# Tuning a minibinder against FlaR, mutation by mutation

The target is the DNA topology modulation protein FlaR from Bacillales: MPESGHYVEQILFELGFQGGFIIRIHIIGGSGSGKTYMASQLSKKFNIPHMDLDDIFWENSTDQYGVKASVSVRDNKLKNFVMQPSWVIEGVYLKWVIPSFELADKIFILKTPIQTQEERIWSRYHKRKMGILPSTKKETIESLKDLLEWNKKYNQEFLPDFVENTQFADKIIHLNGNDDIFNFMD

The starting design is an 87-residue minibinder: MNKLFLNLENKPPVQNQKEGATAKVKVVPLGEEEPVAEAEVPRSGELIATLKDFDPKKESFLVHFFDDGEPADVFTPDEADWEALNQ

The two are predicted to dock like this:
């Protein structure tokens, strides 16, 4: 296995990233893969802005679950964000985010085992139901099962198809879900 | 009846528990809402729970942790922190 796949910070160091340089990172992974945690740690460590693509894909001005934002509003928010000198962007999305892929220095793909992702999805559901985590939408067992089924298909079909066919293959770095970044922060 | 050994000595609420406070766990199979075991957590952090119709060697589970009656965490224990016991 490549040594550079173990630590995000080690990968950035090996690429010559130091404080004050421009860096643009896009992180891809399924629900429960750890992409938001990784992005937040990078954002804090290097003092760079973080965008969670779910924050611009979904309509957040209402309590309704599953309402999409306007496509033009979403795309404009992304376009404006990626013009910044440095950033970290993360999400599940593979198609409408081409402006981010074009400007990214690296695209990290989290290869967290699907079983680990499922355990995290269930844990998050229970934490929200119990009030341990905040919830901005009404979750049901039915919507959770839909997410789990979609997430399985995402890992087995959508993400592999993207990797095989993308014009951005030279930017892709695969990270193990048992990556040392998670152990480092625990 | 299957039994589960859990080691929770490294959980912050157990290590930092205020005098007189109690910690409790519920063992919940993955994909379920009802527990198959409930137990108080001793000061050592080590406990054995009897599981109702559940084999932890064959199916996944989550631990729901309560600090003095309040929900505090839900997690999958690390492999080193649990063991399925015979009988």
């Amino acid at each position: 296995m490549p040594e550079s796949g173990h630590y995000v910070e080690q990968i950035l160091f090996e690429l010559g990233f130091q404080g004050g340089f421009i860096i643009r990172i896009h992180i891809i992974g399924g629900s429960g893969s750890g992409k938001t945690y990784m992005a937040s740690q990078l954002s804090k460590k290097f003092n760079i802005p973080h965008m969670d693509l779910d924050d611009i894909f979904w309509e957040n001005s209402t309590d309704q679950y599953g309402v999409k934002a306007s496509v033009s509003v979403r795309d404009n928010k992304l376009k404006n964000f990626v013009m910044q000198p440095s950033w970290v962007i993360e999400g599940v999305y593979l198609k409408w985010v081409i402006p981010s892929f074009e400007l990214a220095d690296k695209i990290f793909i989290l290869k967290t085992p699907i079983q680990t992702q499922e355990e995290r999805i269930w844990s998050r559901y229970h934490k929200r139901k119990m009030g341990i985590l905040p919830s901005t939408k009404k979750e049901t067992i039915e919507s959770l099962k839909d997410l789990l089924e979609w997430n399985k298909k995402y890992n087995q079909e959508f993400l592999p198809d993207f990797v095989e066919n993308t014009q951005f293959a030279d930017k892709i770095i695969h990270l193990n879900g048992n990556d040392d970044i998670f152990n480092f922060m625990d | 009846m299957n039994k589960l050994f859990l080691n929770l000595e490294n959980k912050p609420p157990v290590q930092n528990q205020k005098e007189g406070a109690t910690a409790k766990v519920k063992v919940v199979p993955l994909g379920e809402e009802e527990p198959v075991a409930e137990a108080e957590v001793p000061r050592s952090g080590e406990l054995i729970a009897t599981l109702k119709d559940f084999d932890p060697k064959k199916e996944s589970f989550l631990v729901h942790f309560f600090d003095d009656g309040e929900p505090a965490d839900v997690f999958t224990p690390d492999e080193a922190d649990w063991e399925a016991l015979n009988q």

The site is a FlaR helix running through Q115 to M130, along with the nearby loop residue I132. It offers acidic E118 and E119 toward one end, W122 and S123 in the middle, and H126, K127 and M130 toward the other end. The binder meets it with strand 5 (L62, H64, F66), strand 6 (P71, D73, V74) and nearby loops.

Every structure and binding outcome here is a computed prediction, with no experimental measurement behind it. Each mutant is made from, and compared with, the working design, meaning the best design so far.

## 1. S60V

Binder S60 sits in a loop and hydrogen bonds to target Q115. Replacing it with valine is predicted to leave binding about the same, so serine stays. V60 gives up the hydrogen bond and rests against target E119, which suggests an even trade of polar contact for packing.

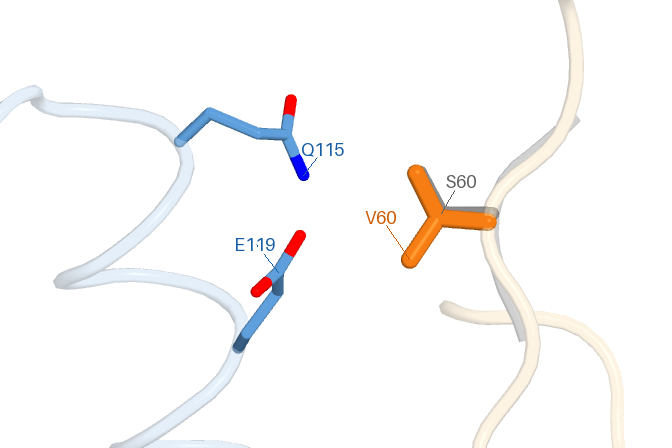
S60V beside target Q115 and E119, with the old side chain in gray, the new one in orange and target residues in blue. Dashes in these pictures mark polar contacts in a single prediction; only those that persist from model to model count as bonds in the text.

## 2. F66H

On strand 5, binder F66 lies against target M130. Histidine here is predicted to impair binding, and F66 is kept. The mutant has no reliably modelled pose, so its contacts are unknown. A smaller, more polar ring may be a poorer partner for methionine.

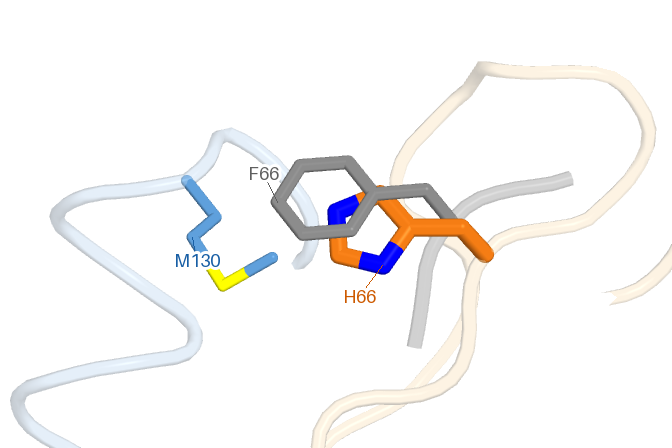
F66H shown with target M130.

## 3. D78A

The binder's loop residue D78 makes no lasting contact with FlaR. The alanine mutant is predicted to improve binding and becomes the working design.

A78 has no stable contact either, but the interface shifts. Binder S60 gains a hydrogen bond to target E119 and packing against Q115 and E119, while binder P71 and V74 lose their packing with target I132 and H126, respectively. Removing a negative charge may ease repulsion from the acidic end of the helix.

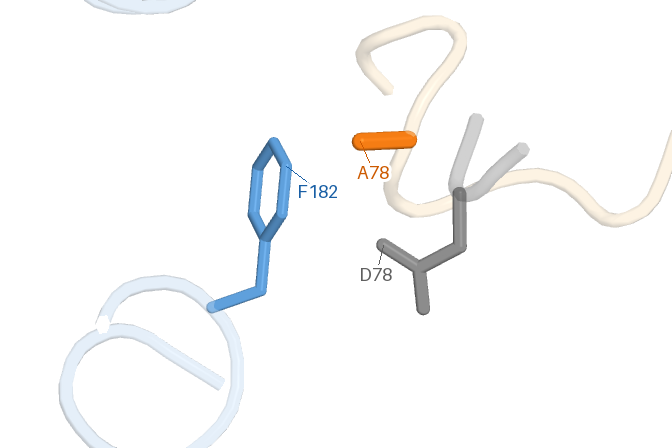
D78A with target F182, the old binder laid onto the new pose.

## 4. L30H

From another loop, binder L30 nestles against target E118, E119 and W122. The change to histidine is predicted to impair binding severely, and leucine remains. No dependable pose emerges. Leucine probably covers the tryptophan ring and the carbon stems of the glutamates in a way that a flat, polar imidazole cannot.

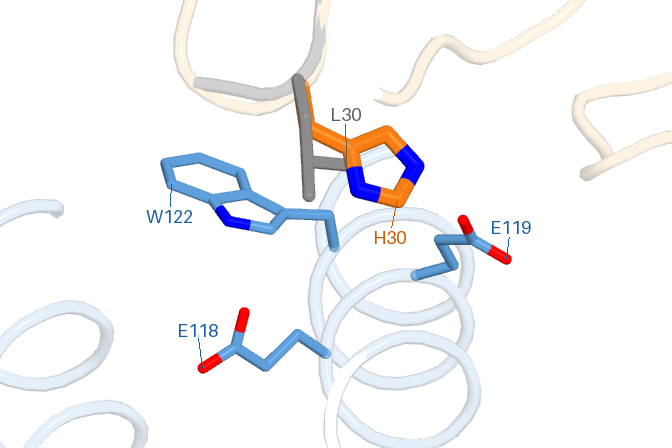
L30H laid onto the earlier design's pose, with target E118, E119 and W122.

## 5. A72V

Binder A72, on strand 6, only grazes target I132. With valine in its place, predicted binding is essentially unchanged, and the mutation is not adopted. V72 makes the same marginal contact, so the extra methyl groups apparently find little surface to bury.

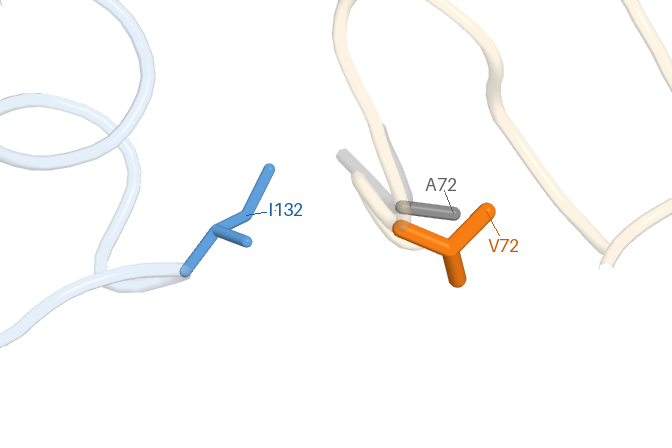
A72V shown with target I132.

## 6. H64F

Binder H64 extends from strand 5 to meet target H126 and M130. Phenylalanine is predicted to improve binding, so H64F joins D78A in the working design. F64 touches the same partners. The likely benefit lies in the quality of the contact: a nonpolar ring suits methionine and costs less to remove from water than histidine does.

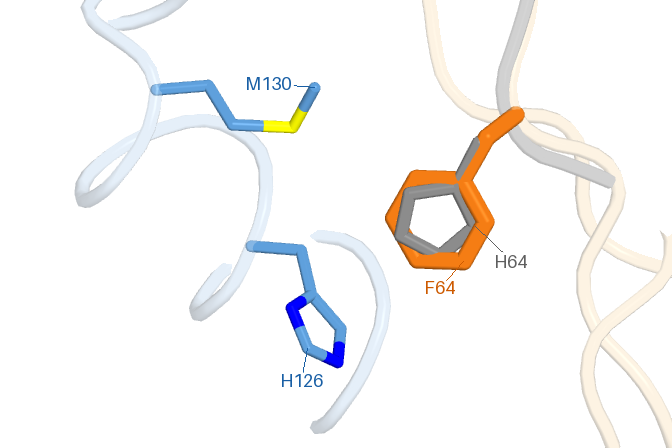
H64F with target H126 and M130.

## 7. P77A

In a binder loop, P77 presses against target E119. Substituting alanine is predicted to impair binding sharply, and proline is retained.

The A77 backbone forms a hydrogen bond to E119, while target M130 loses contact with binder F66 and gains it with V74. Proline restricts backbone motion and may hold the loop in a shape that seats the wider interface. A new hydrogen bond need not make up for such a loss.

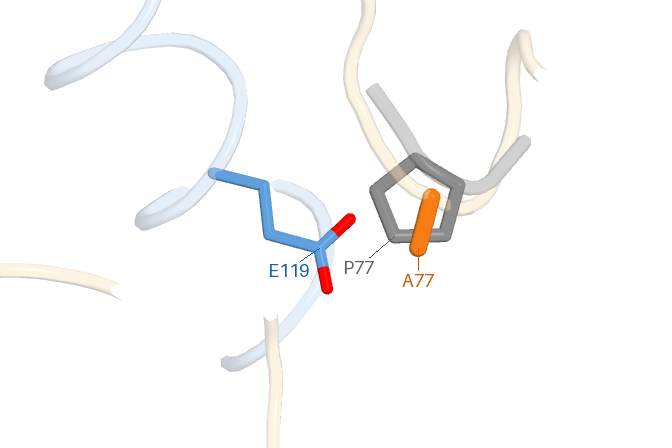
P77A shown with target E119.

## 8. A72V

With F64 now in the working design, binder A72 still just brushes target I132. Valine on this background is predicted to make no appreciable difference to binding, and alanine stays. Contact with I132 remains faint, consistent with a position at the rim of the interface.

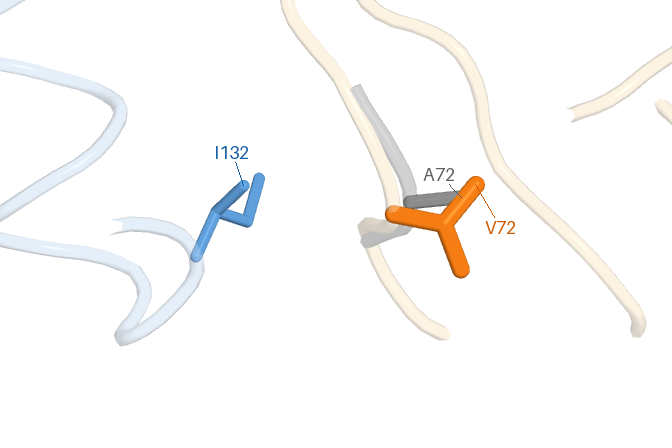
A72V beside target I132.

## 9. D68G

Binder D68 occupies a loop and has no persistent target partner. Glycine is predicted neither to improve nor to impair binding, and is not carried forward. G68 also stays clear of FlaR. Set beside D78A, this suggests that the value of removing an acid depends on its location or its replacement.

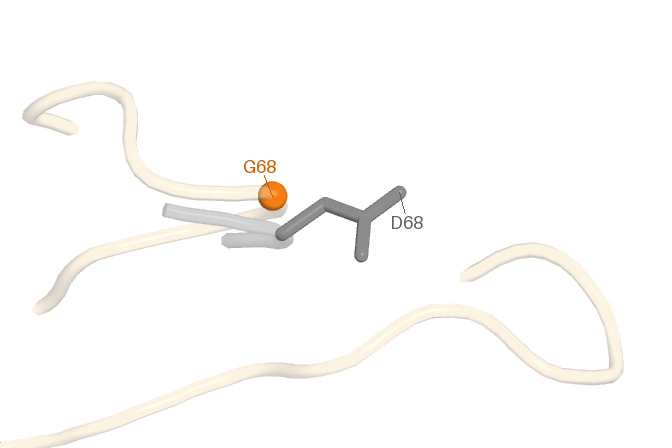
D68G, with no target residue close enough to be drawn.

## 10. F66Y

Binder F66 rests on target M130, and tyrosine adds a hydroxyl to its ring. This mutation is predicted to improve binding and enters the working design alongside H64F/D78A.

Y66 keeps the M130 contact, and the backbone of binder V74 regains a hydrogen bond to target S123 that was seen in the starting design. Taken with F66H, the result suggests that this position prefers a six-membered aromatic ring and accepts polarity at its tip. No direct partner for the hydroxyl is evident.

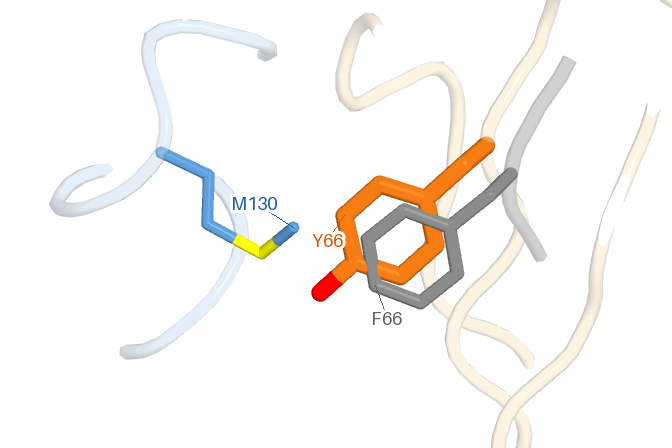
F66Y shown with target M130.

## 11. T76L

The binder's loop residue T76 lies against target E119 and R120. Leucine is predicted to impair binding greatly, so threonine stays. L76 touches the same residues, but the hydrogen bond from the binder's V74 backbone to target S123 disappears. A bulkier, nonpolar side chain may fit poorly by these charged residues and displace the adjoining strand.

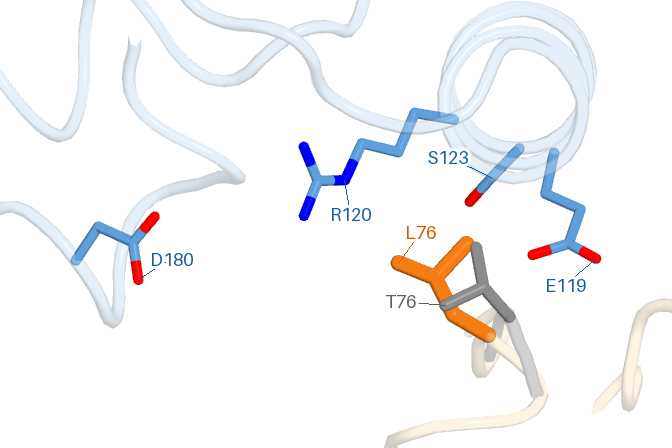
T76L with target E119, R120, S123 and D180.

## 12. L62R

On strand 5, binder L62 contacts target W122 and S123 at the middle of the site. The arginine mutant is predicted to impair binding severely and is set aside. It cannot be placed on FlaR with confidence. A long, charged side chain probably crowds this spot and would be costly to bury.

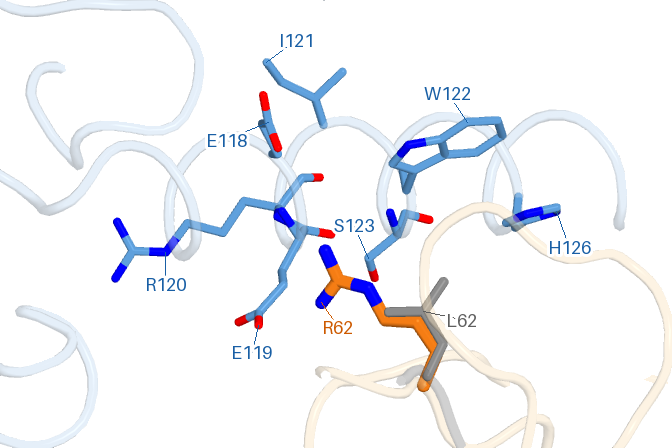
L62R laid onto the earlier design's pose, with target E118 through S123 and H126.

## 13. T22I

Binder T22 is a loop residue without a consistent target contact. Isoleucine here is predicted to impair binding by a wide margin, and T22 is kept. The mutant yields no trustworthy pose, and the contacts do not explain the loss. An effect on the binder's own fold is one possibility.

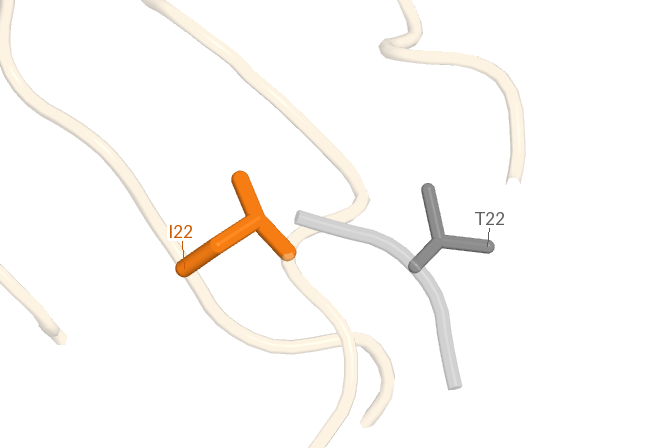
T22I, with no target residue near enough to be drawn.

## 14. D73R

On strand 6, binder D73 forms a salt bridge with target K127. Reversing the charge with arginine is predicted to impair binding, so aspartate remains. R73 only skims target I132, and both the salt bridge and the bond from binder V74 to target S123 are gone. Repulsion from the lysine plausibly unsettles the strand.

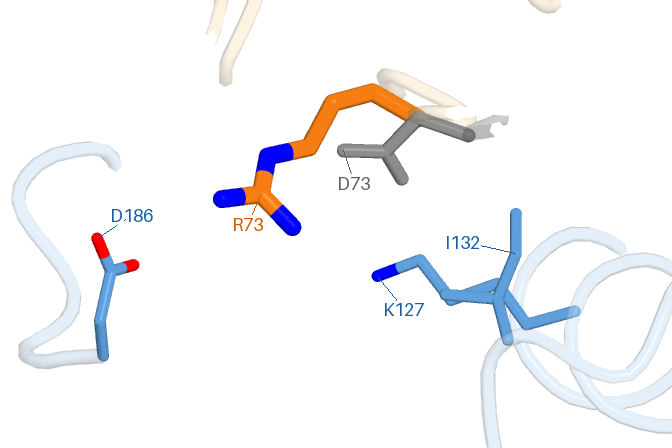
D73R with target K127, I132 and D186.

## 15. G31F

Binder G31, next to L30 in its loop, makes glancing contact with target W122. Introducing phenylalanine is predicted to impair binding, and glycine stays. F31 does pack against W122, but binder L30 loses its contact with target E118. The ring may displace its neighbor, or the loop may need glycine's backbone freedom.

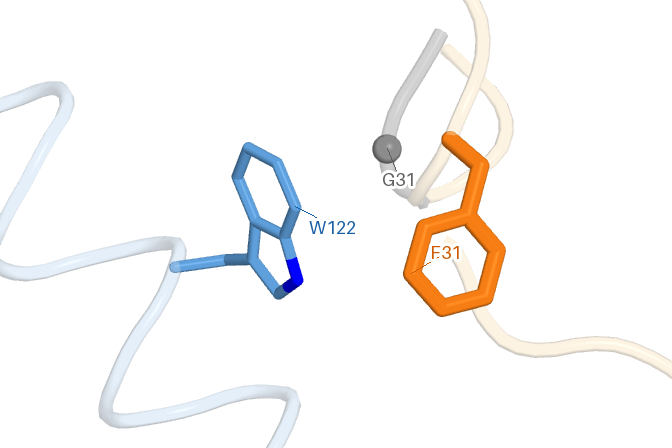
G31F shown with target W122.

## The resulting design

The best design overall carries H64F/F66Y/D78A: MNKLFLNLENKPPVQNQKEGATAKVKVVPLGEEEPVAEAEVPRSGELIATLKDFDPKKESFLVFFYDDGEPADVFTPAEADWEALNQ

Together, these mutations are predicted to improve binding greatly over the start, and the interface is modelled with confidence.

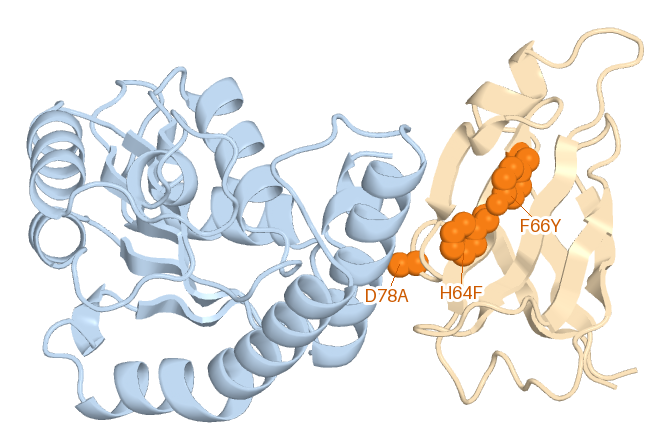
The final complex, with the target in pale blue, the binder in pale orange and side chains that differ from the start as orange spheres.

## What FlaR wants from a binder

The predictions favor nonpolar packing along the target helix. Binder L30 and L62 cover target W122, while F64, Y66 and P71 gather around target M130. Leucine suits positions 30 and 62, and six-membered aromatic rings do better than histidine at 64 and 66, with tyrosine preferred at 66.

Around this core, the favored design keeps specific polar contacts: acidic D73 opposite target K127, the V74 backbone bonded to target S123, and S60 bonded to target Q115 and E119, although valine is tolerated at 60. The binder loop by target E119 does best with compact T76, rigid P77 and alanine in place of aspartate at 78.

The predictions argue against histidine at binder position 30, arginine at 62 or 73, large hydrophobic side chains at 31 or 76, and alanine at 77. They also disfavor isoleucine at 22, even though the threonine there makes no lasting contact with FlaR.